A phenylalanine, set on a helix among acidic side chains, marked the site on peptidyl-tRNA hydrolase where an antibody Fv was modelled. The structures and binding effects described here were all computed by prediction, and none was measured at the bench.

Target sequence: MKQAIVARADLGMGRGKLAAQVAHASLSAYEDTDSQTRKRWKGEGQKKVVLKANGESELFQLADKAERAGIPHAIIRDAGHTQLDPGTVTALAVGPADDESVDRVTGDLSLY

Starting Fv: VH: QITLKESGPTLVKPTQTLTLTCTVSGFSLTRVNVHWIRQPPGKALEWLGVIEKDGDKGYNAAFMSRLTITKDNSKNQVVLTMNNMDPVDTATYYCARSTDWLLAAGYWGQGTLVTVSS VL: DIQMTQSPSSLSASVGDRVTITCKASQDVARFLAWYQQKPGKAPKLLIYDSKYRRTGVPDRFSGSGYGTDFTFTISSLQPEDIATYFCQQANEYPWTFGQGTKLEIK

Computed backbone of the complex, before any changes:
């Protein structure tokens, strides 16, 4: 099992901001996951991969794809307390789910 | 296939209680928010309320005193109860869903016309 | 509650025309504005969300723009199947509120 976290490379987030957004996305998608899948993913070591996207439109397209496939997912929107406009999408987490299911959504994306 | 479908009576007498059931398929009610929205004939859509994925509720203040929304996650059902119906409540009633990322009603039931008359 | 004022209330246009509909919110709704199409006897269909993003499967001729209080919906080249009522909706806060709609007809 794994979770893929897709972060906006085009926003130029500093390392700390990026790390925080990845963490928010991972937690939120985990909260979207059934208890049995949560236990299995935790028991296997909570495998995560961080991938990059170059636009907000790409994150919305991946979220729609995950939704139609029934895969846990969560989008992180910035609250507007930074340089970003309120509601700016910064990250998407897909999974935890089996590797093939996650790859069907994010398999074309590069590692961050 | 993501679907929502409203069911319940199509004719209600004034003062009676309306109960409508939204039956969903292709997703879990624990992952989405479900809204009740109505449209009086020839008029704008009116938002009635929402039951959120975690069970929290929000009601339109104009209807709050006579409106209850409940759900049963295991039965894939969301239930609207509206007391003290009046002829002005004649409308097509829809259930619709939103998510935390798609902040709009992305999927709608086909709607059910409820007529309130003697 | 946030009031949504839509203009015009109706319009008639020819196939191939550019059609523009506006929506004004009584309070700042940031980017949280959606556009729907509704054909007679049918449920609304979501076309545009977050002011400017087309829903998957929505043709490129449909577009949206705006931020805050002033929003615009455009059909770049009207087609016969676009006969419908179009309306905006703010999703910034509950209650969700809708514009009164624009009835679009073909000349």
């Amino acid at each position: 099992m794994k979770q893929a976290i897709v972060a906006r490379a085009d926003l130029g987030m500093g390392r700390g901001k990026l790390a925080a957004q990845v963490a928010h996305a991972s937690l939120s998608a985990y909260e979207d996951t059934d208890s049995q899948t949560r236990k299995r993913w935790k028991g296997e070591g909570q495998k995560k991969v961080v991938l990059k996207a170059n636009g907000e439109s790409e994150l919305f397209q991946l979220a729609d794809k995950a939704e139609r496939a029934g895969i846990p997912h969560a989008i992180i929107r910035d609250a507007g307390h930074t340089q970003l406009d309120p509601g700016t999408v910064t990250a998407l987490a897909v999974g935890p789910a089996d590797d093939e299911s996650v790859d069907r959504v994010t398999g074309d994306l590069s590692l961050y | 296939q993501i679907t929502l479908k409203e069911s319940g009576p199509t004719l209600v007498k004034p003062t009676q209680t309306l109960t409508l059931t939204c039956t969903v398929s292709g997703f879990s009610l624990t992952r989405v928010n479900v809204h009740w929205i109505r449209q009086p004939p020839g008029k704008a859509l009116e938002w009635l309320g929402v039951i959120e994925k975690d069970g929290d509720k929000g009601y339109n203040a104009a209807f709050m005193s006579r409106l209850t929304i409940t759900k049963d996650n295991s039965k894939n059902q969301v239930v609207l109860t509206m007391n003290n119906m009046d002829p002005v409540d004649t409308a097509t009633y829809y259930c619709a869903r939103s998510t935390d990322w798609l902040l709009a009603a992305g999927y709608w039931g086909q709607g059910t016309l409820v007529t309130v008359s003697s | 509650d946030i009031q949504m004022t839509q203009s015009p209330s109706s319009l008639s246009a020819s196939v191939g025309d550019r059609v523009t509909i506006t929506c004004k919110a009584s309070q700042d709704v940031a980017r949280f504005l959606a556009w729907y199409q509704q054909k007679p006897g049918k449920a609304p269909k979501l076309l545009i969300y977050d002011s400017k993003y087309r829903r998957t499967g929505v043709p490129d001729r449909f577009s949206g723009s705006g931020y805050g209080t002033d929003f615009t919906f455009t059909i770049s080249s009207l087609q016969p199947e676009d006969i419908a009522t179009y309306f905006c909706q703010q999703a910034n806060e509950y209650p969700w509120t809708f514009g009164q709609g624009t009835k679009l007809e073909i000349k």

Numbering runs sequentially along each chain, and binder residues carry the prefix VH or VL. Initially, the phenylalanine, target F60, met VH W101, VL Y49 and VL Y53. Around it, VH R31, VH R97, VL R31 and VL D50 formed salt bridges with target D32, E67, E56 and R77, respectively. Each candidate was made from, and compared with, the best design so far, called the incumbent.

The first candidate combined VH L103→I, VL F32→M and VL Y53→K, and its predicted effect was strongly negative. The original residues had rested against target R77, G87 and the E56–F60 stretch of helix, respectively. The mutant could not be placed reliably, and no single mutation could be blamed.

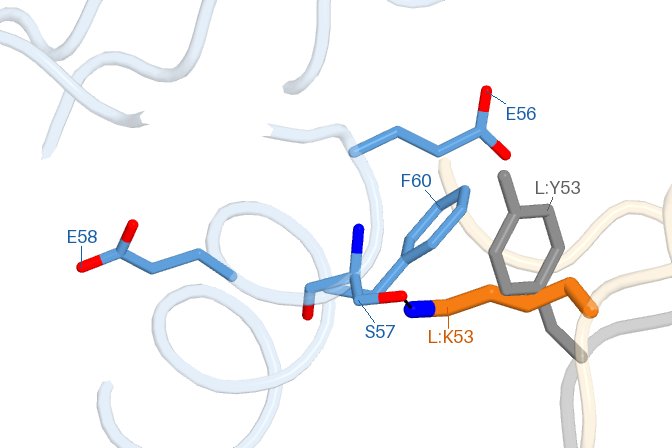
VL Y53→K is shown near target E56, S57 and F60, with the old side chain gray, the new one orange and the target's residues blue. Each close-up shows one of several predicted models, with close polar atoms joined by dashes; the text follows the consensus of the predictions, so the two can differ.

Together, VH R31→K, VL Y49→I and VL D50→S were predicted to weaken binding greatly. The replaced residues had supplied a salt bridge to target D32, packing against target F60 and a salt bridge to target R77. No dependable complex emerged to show which change mattered.

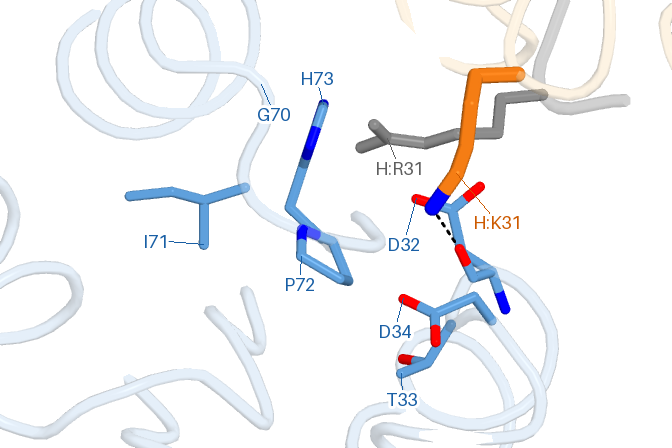
VH R31→K is shown with target D32, G70 and P72.

VH L103→V alone was predicted to leave binding about the same. Leucine had lain against target R77, whereas the shorter valine only grazed it, suggesting that close packing here contributed little. The incumbent stayed.

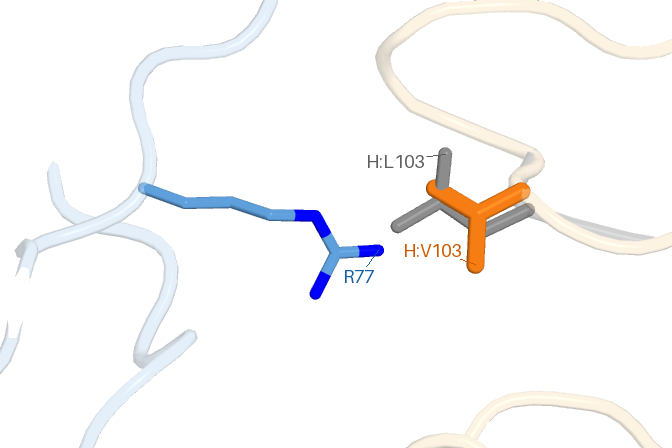
VH L103→V is shown beside target R77.

For VH T99→S, VH W101→S and VL R31→F, the predicted effect was sharply negative. The threonine had only brushed target E67, but the tryptophan had covered target F60, A63, D64, E67 and I75, and the arginine had paired with target E56. Losing the ring or the charge was a plausible cause, although the new arrangement was too uncertain to interpret.

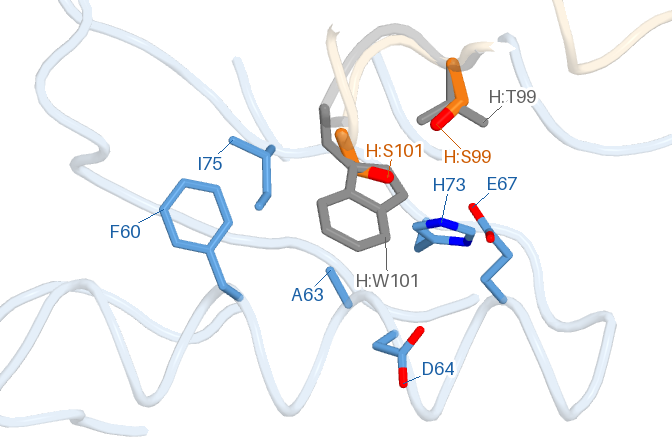
VH W101→S and T99→S are laid onto the earlier design's pose near target F60, D64, E67 and I75.

VH R31→M had an essentially neutral predicted effect and was not kept. Methionine still lay against target D32 but lacked arginine's salt bridge to it and hydrogen bond to the target G70 backbone. VH K53 took over the salt bridge, perhaps compensating, while VH D100 came near the similarly charged target D32.

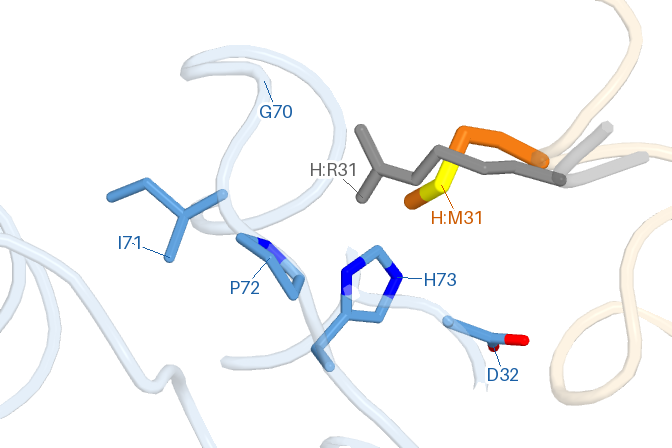
VH R31→M is shown with target D32, G70 and H73.

With VH R31→Y, predicted binding again hardly moved, and the incumbent remained. The aromatic ring behaved like methionine: it contacted target D32, which gained the VH K53 salt bridge along with an acidic neighbour in VH D100.

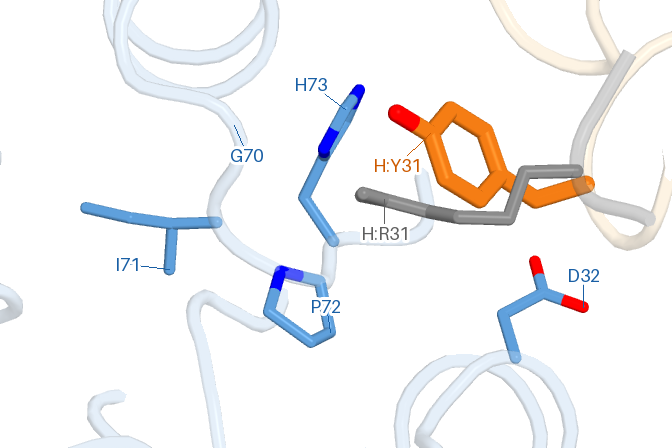
VH R31→Y is shown near target D32 and G70–H73.

VH R31→T was predicted to strengthen binding, and this candidate became the incumbent. Threonine also touched target D32 and left the salt bridge to VH K53, but the close approach of VH D100 did not appear. The smaller residue may have permitted the new charge pair without the repulsion that accompanied methionine and tyrosine.

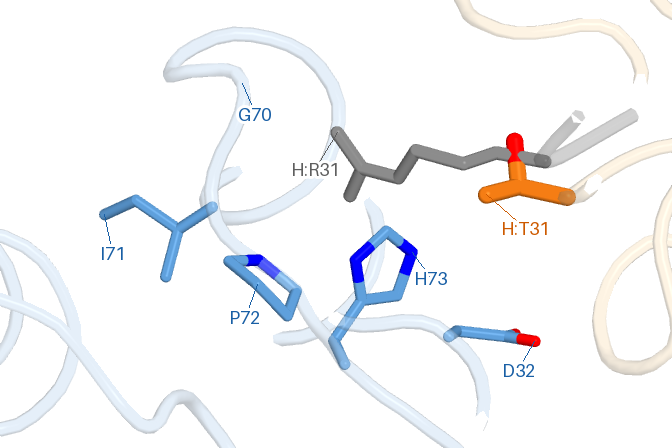
VH R31→T is shown near target D32, G70 and P72.

On the other chain, VL R31→N had a strongly negative predicted effect. Arginine had paired with target E56 and leaned on target G87, despite lying near the positive target R77. Short, neutral asparagine yielded no trustworthy placement, suggesting that arginine's charge and reach outweighed that repulsion.

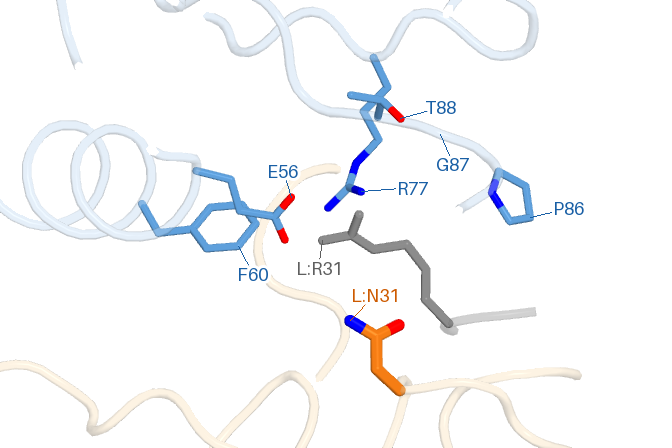
VL R31→N is shown with target E56, R77 and G87.

The predicted effect of VH N33→D, G58→A and D100→N was positive, and all three were carried forward. VH positions 33 and 58 had no stable contact with the target before or after. At VH position 100, aspartate had merely skimmed target R77, whereas asparagine settled against target A74 and I75 and hydrogen-bonded to the latter's backbone. An amide can donate hydrogen bonds and is easier to bury than a carboxylate, which may have helped, but this mutation was not tested alone.

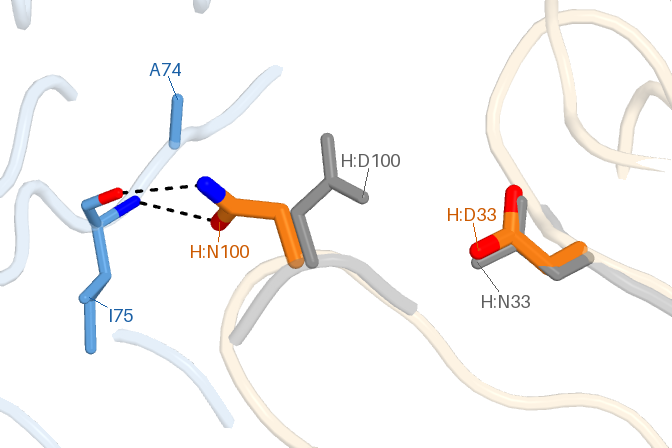
VH D100→N and N33→D are shown with target A74 and I75.

A candidate bearing VH N100→M, VH W101→Y and VL D50→E was predicted to weaken binding severely. It removed the amide that bonded to target I75, shrank the ring on the target helix and lengthened the acid paired with target R77. Without a credible model of the complex, these changes could not be disentangled.

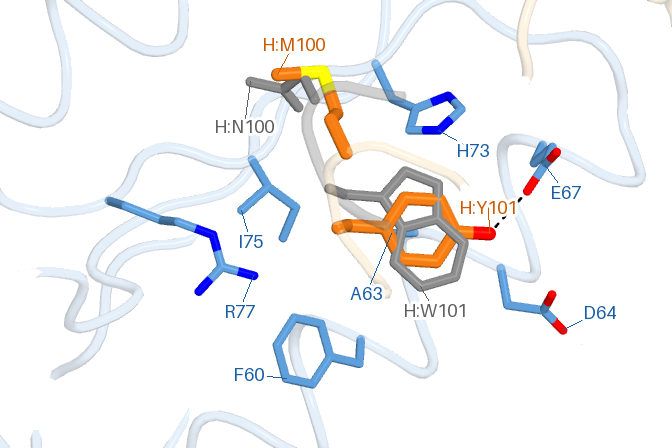
VH W101→Y and N100→M are shown with target F60, E67, I75 and R77.

VH W101→H by itself had a negative predicted effect. Histidine kept the packing against target F60, A63 and D64 and the backbone hydrogen bond to target R77, but lost tryptophan's contacts with target E67, H73 and I75. It added a hydrogen bond to target D64, while VH N100 gained a backbone hydrogen bond to target R77 and VL F32 reached target P86. These gains apparently did not replace a ring broad enough to span helix and strand.

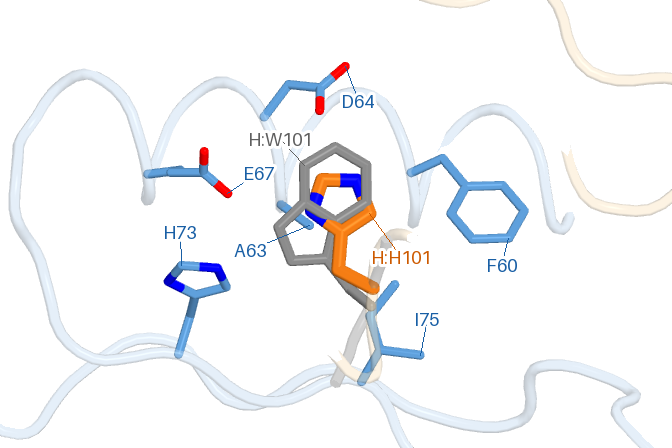
VH W101→H is shown among target F60, A63, D64, E67 and I75.

VH W101→K was predicted to weaken binding greatly. Tryptophan's broad footprint gave way to a complex with no well-defined geometry. Although target D64 and E67 offered negative charges, a flexible cation seemed a poor substitute for a flat aromatic surface.

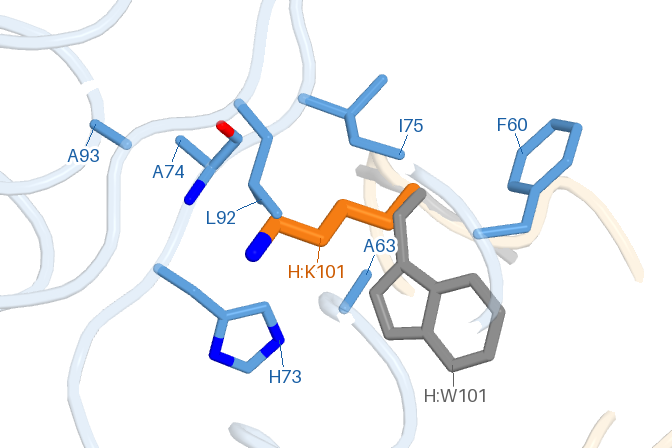
VH W101→K is laid onto the earlier design's pose near target F60, A63, H73 and I75.

For the reversions VH T31→R, D33→N and N100→D, the predicted effect was negative. Arginine recovered its salt bridge with target D32 as VH K53 lost its own, and aspartate gave up the contacts with target A74 and I75. Since this candidate differed from the start only by VH G58→A, that mutation alone seemed insufficient to explain the accumulated gains.

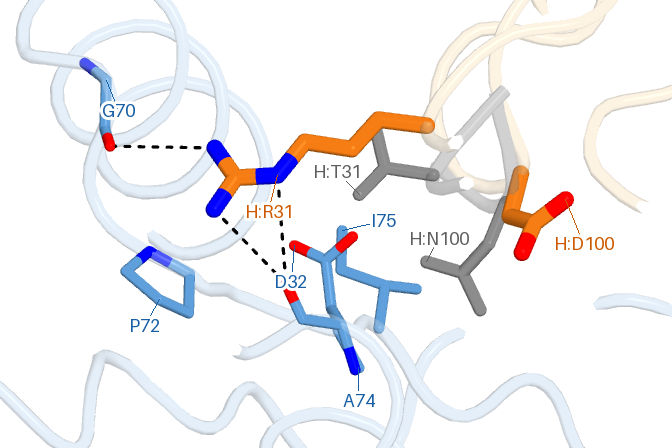
VH T31→R and N100→D are shown with target D32, A74 and I75.

Combining VH R97→H, VL F32→G and VL Y53→N produced a large negative predicted effect. The old residues had provided a salt bridge to target E67, contact with target G87, and a hydrogen bond to target E56 with packing against target S57 and F60. The mutant's position was unresolved, as was each mutation's share of the loss.

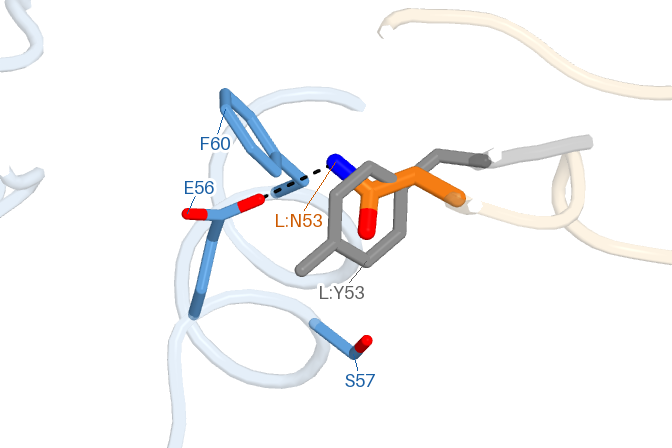
VL Y53→N is shown beside target E56, S57 and F60.

VL S51→G made no appreciable difference to predicted binding and was not retained. Neither residue consistently touched the target. Elsewhere, VH N100 added a backbone hydrogen bond to target R77 and VL T56 met target R68, without evident benefit.

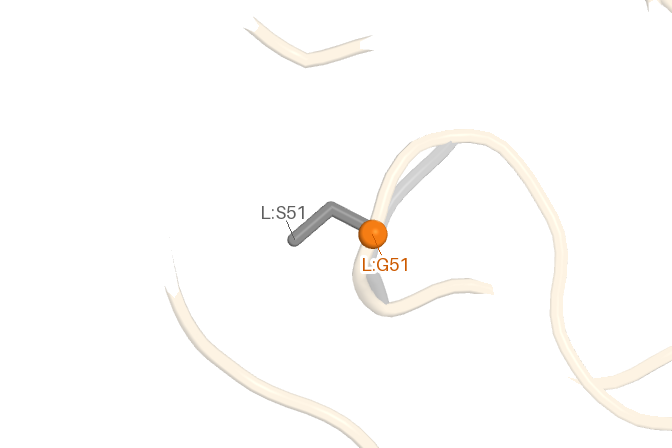
VL S51→G is shown with no target residue close enough to draw.

VH T99→S, on its own, was predicted to strengthen binding and gave a new incumbent. Serine, like threonine, only grazed target E67, so its own contacts did not explain the gain. However, VH I2 now lay against target E67, VH Y107 hydrogen-bonded to that glutamate, and VL F32 rested on target R77. Removing a methyl group may have let the loop and its neighbours settle closer. Any such benefit had been hidden when this mutation accompanied VH W101→S and VL R31→F.

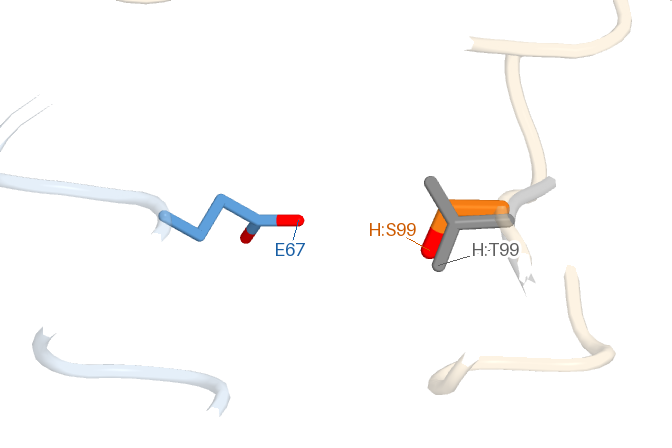
VH T99→S is shown beside target E67.

The predicted effect of VL Y53→I was strongly negative. Isoleucine still touched target E56 and F60 but lost tyrosine's hydrogen bond to target E56 and its contact with target S57. Hydrogen bonds from VH N100 and VL R31 to the target backbone at I75 and G87 also disappeared, although VH W101 gained one to target H73. Hydrophobic bulk alone therefore seemed inadequate, and the phenol may have helped to align the wider interface.

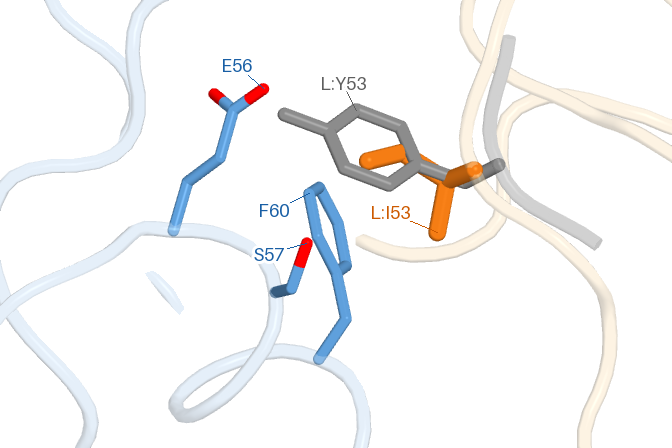
VL Y53→I is shown with target E56, S57 and F60.

The best design overall carried VH R31→T, N33→D, G58→A, T99→S and D100→N, with VL unchanged. Its interface was modelled with confidence, and together the mutations were predicted to strengthen binding greatly over the start.

Final Fv: VH: QITLKESGPTLVKPTQTLTLTCTVSGFSLTTVDVHWIRQPPGKALEWLGVIEKDGDKAYNAAFMSRLTITKDNSKNQVVLTMNNMDPVDTATYYCARSSNWLLAAGYWGQGTLVTVSS VL: DIQMTQSPSSLSASVGDRVTITCKASQDVARFLAWYQQKPGKAPKLLIYDSKYRRTGVPDRFSGSGYGTDFTFTISSLQPEDIATYFCQQANEYPWTFGQGTKLEIK

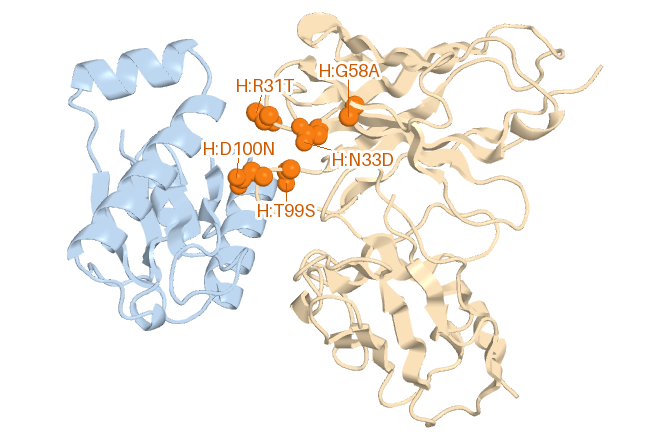
The whole final complex is shown with the target pale blue, the binder pale orange and the side chains that differ from the start as orange spheres.

Against this target, the predictions favored an aromatic core around target F60. Tryptophan at VH 101 spanned the helix and the strand at target I75, and tyrosine at VL 53 joined packing with a hydrogen bond to target E56. Complementary charges ringed this core, with VL R31 facing target E56, VH K53 facing target D32, VH R97 facing target E67 and VL D50 facing target R77, although only VL R31 was tested singly.

Nearby, the predictions preferred small or neutral polar residues: threonine at VH 31, serine at VH 99 and, less certainly, asparagine at VH 100 against the target backbone. VH 103 tolerated valine as well as leucine. The changes to avoid, by these predictions, were shrinking or charging VH W101, making VL Y53 aliphatic, exchanging VL R31 for a short neutral residue and, possibly, bringing a binder acid close to target D32.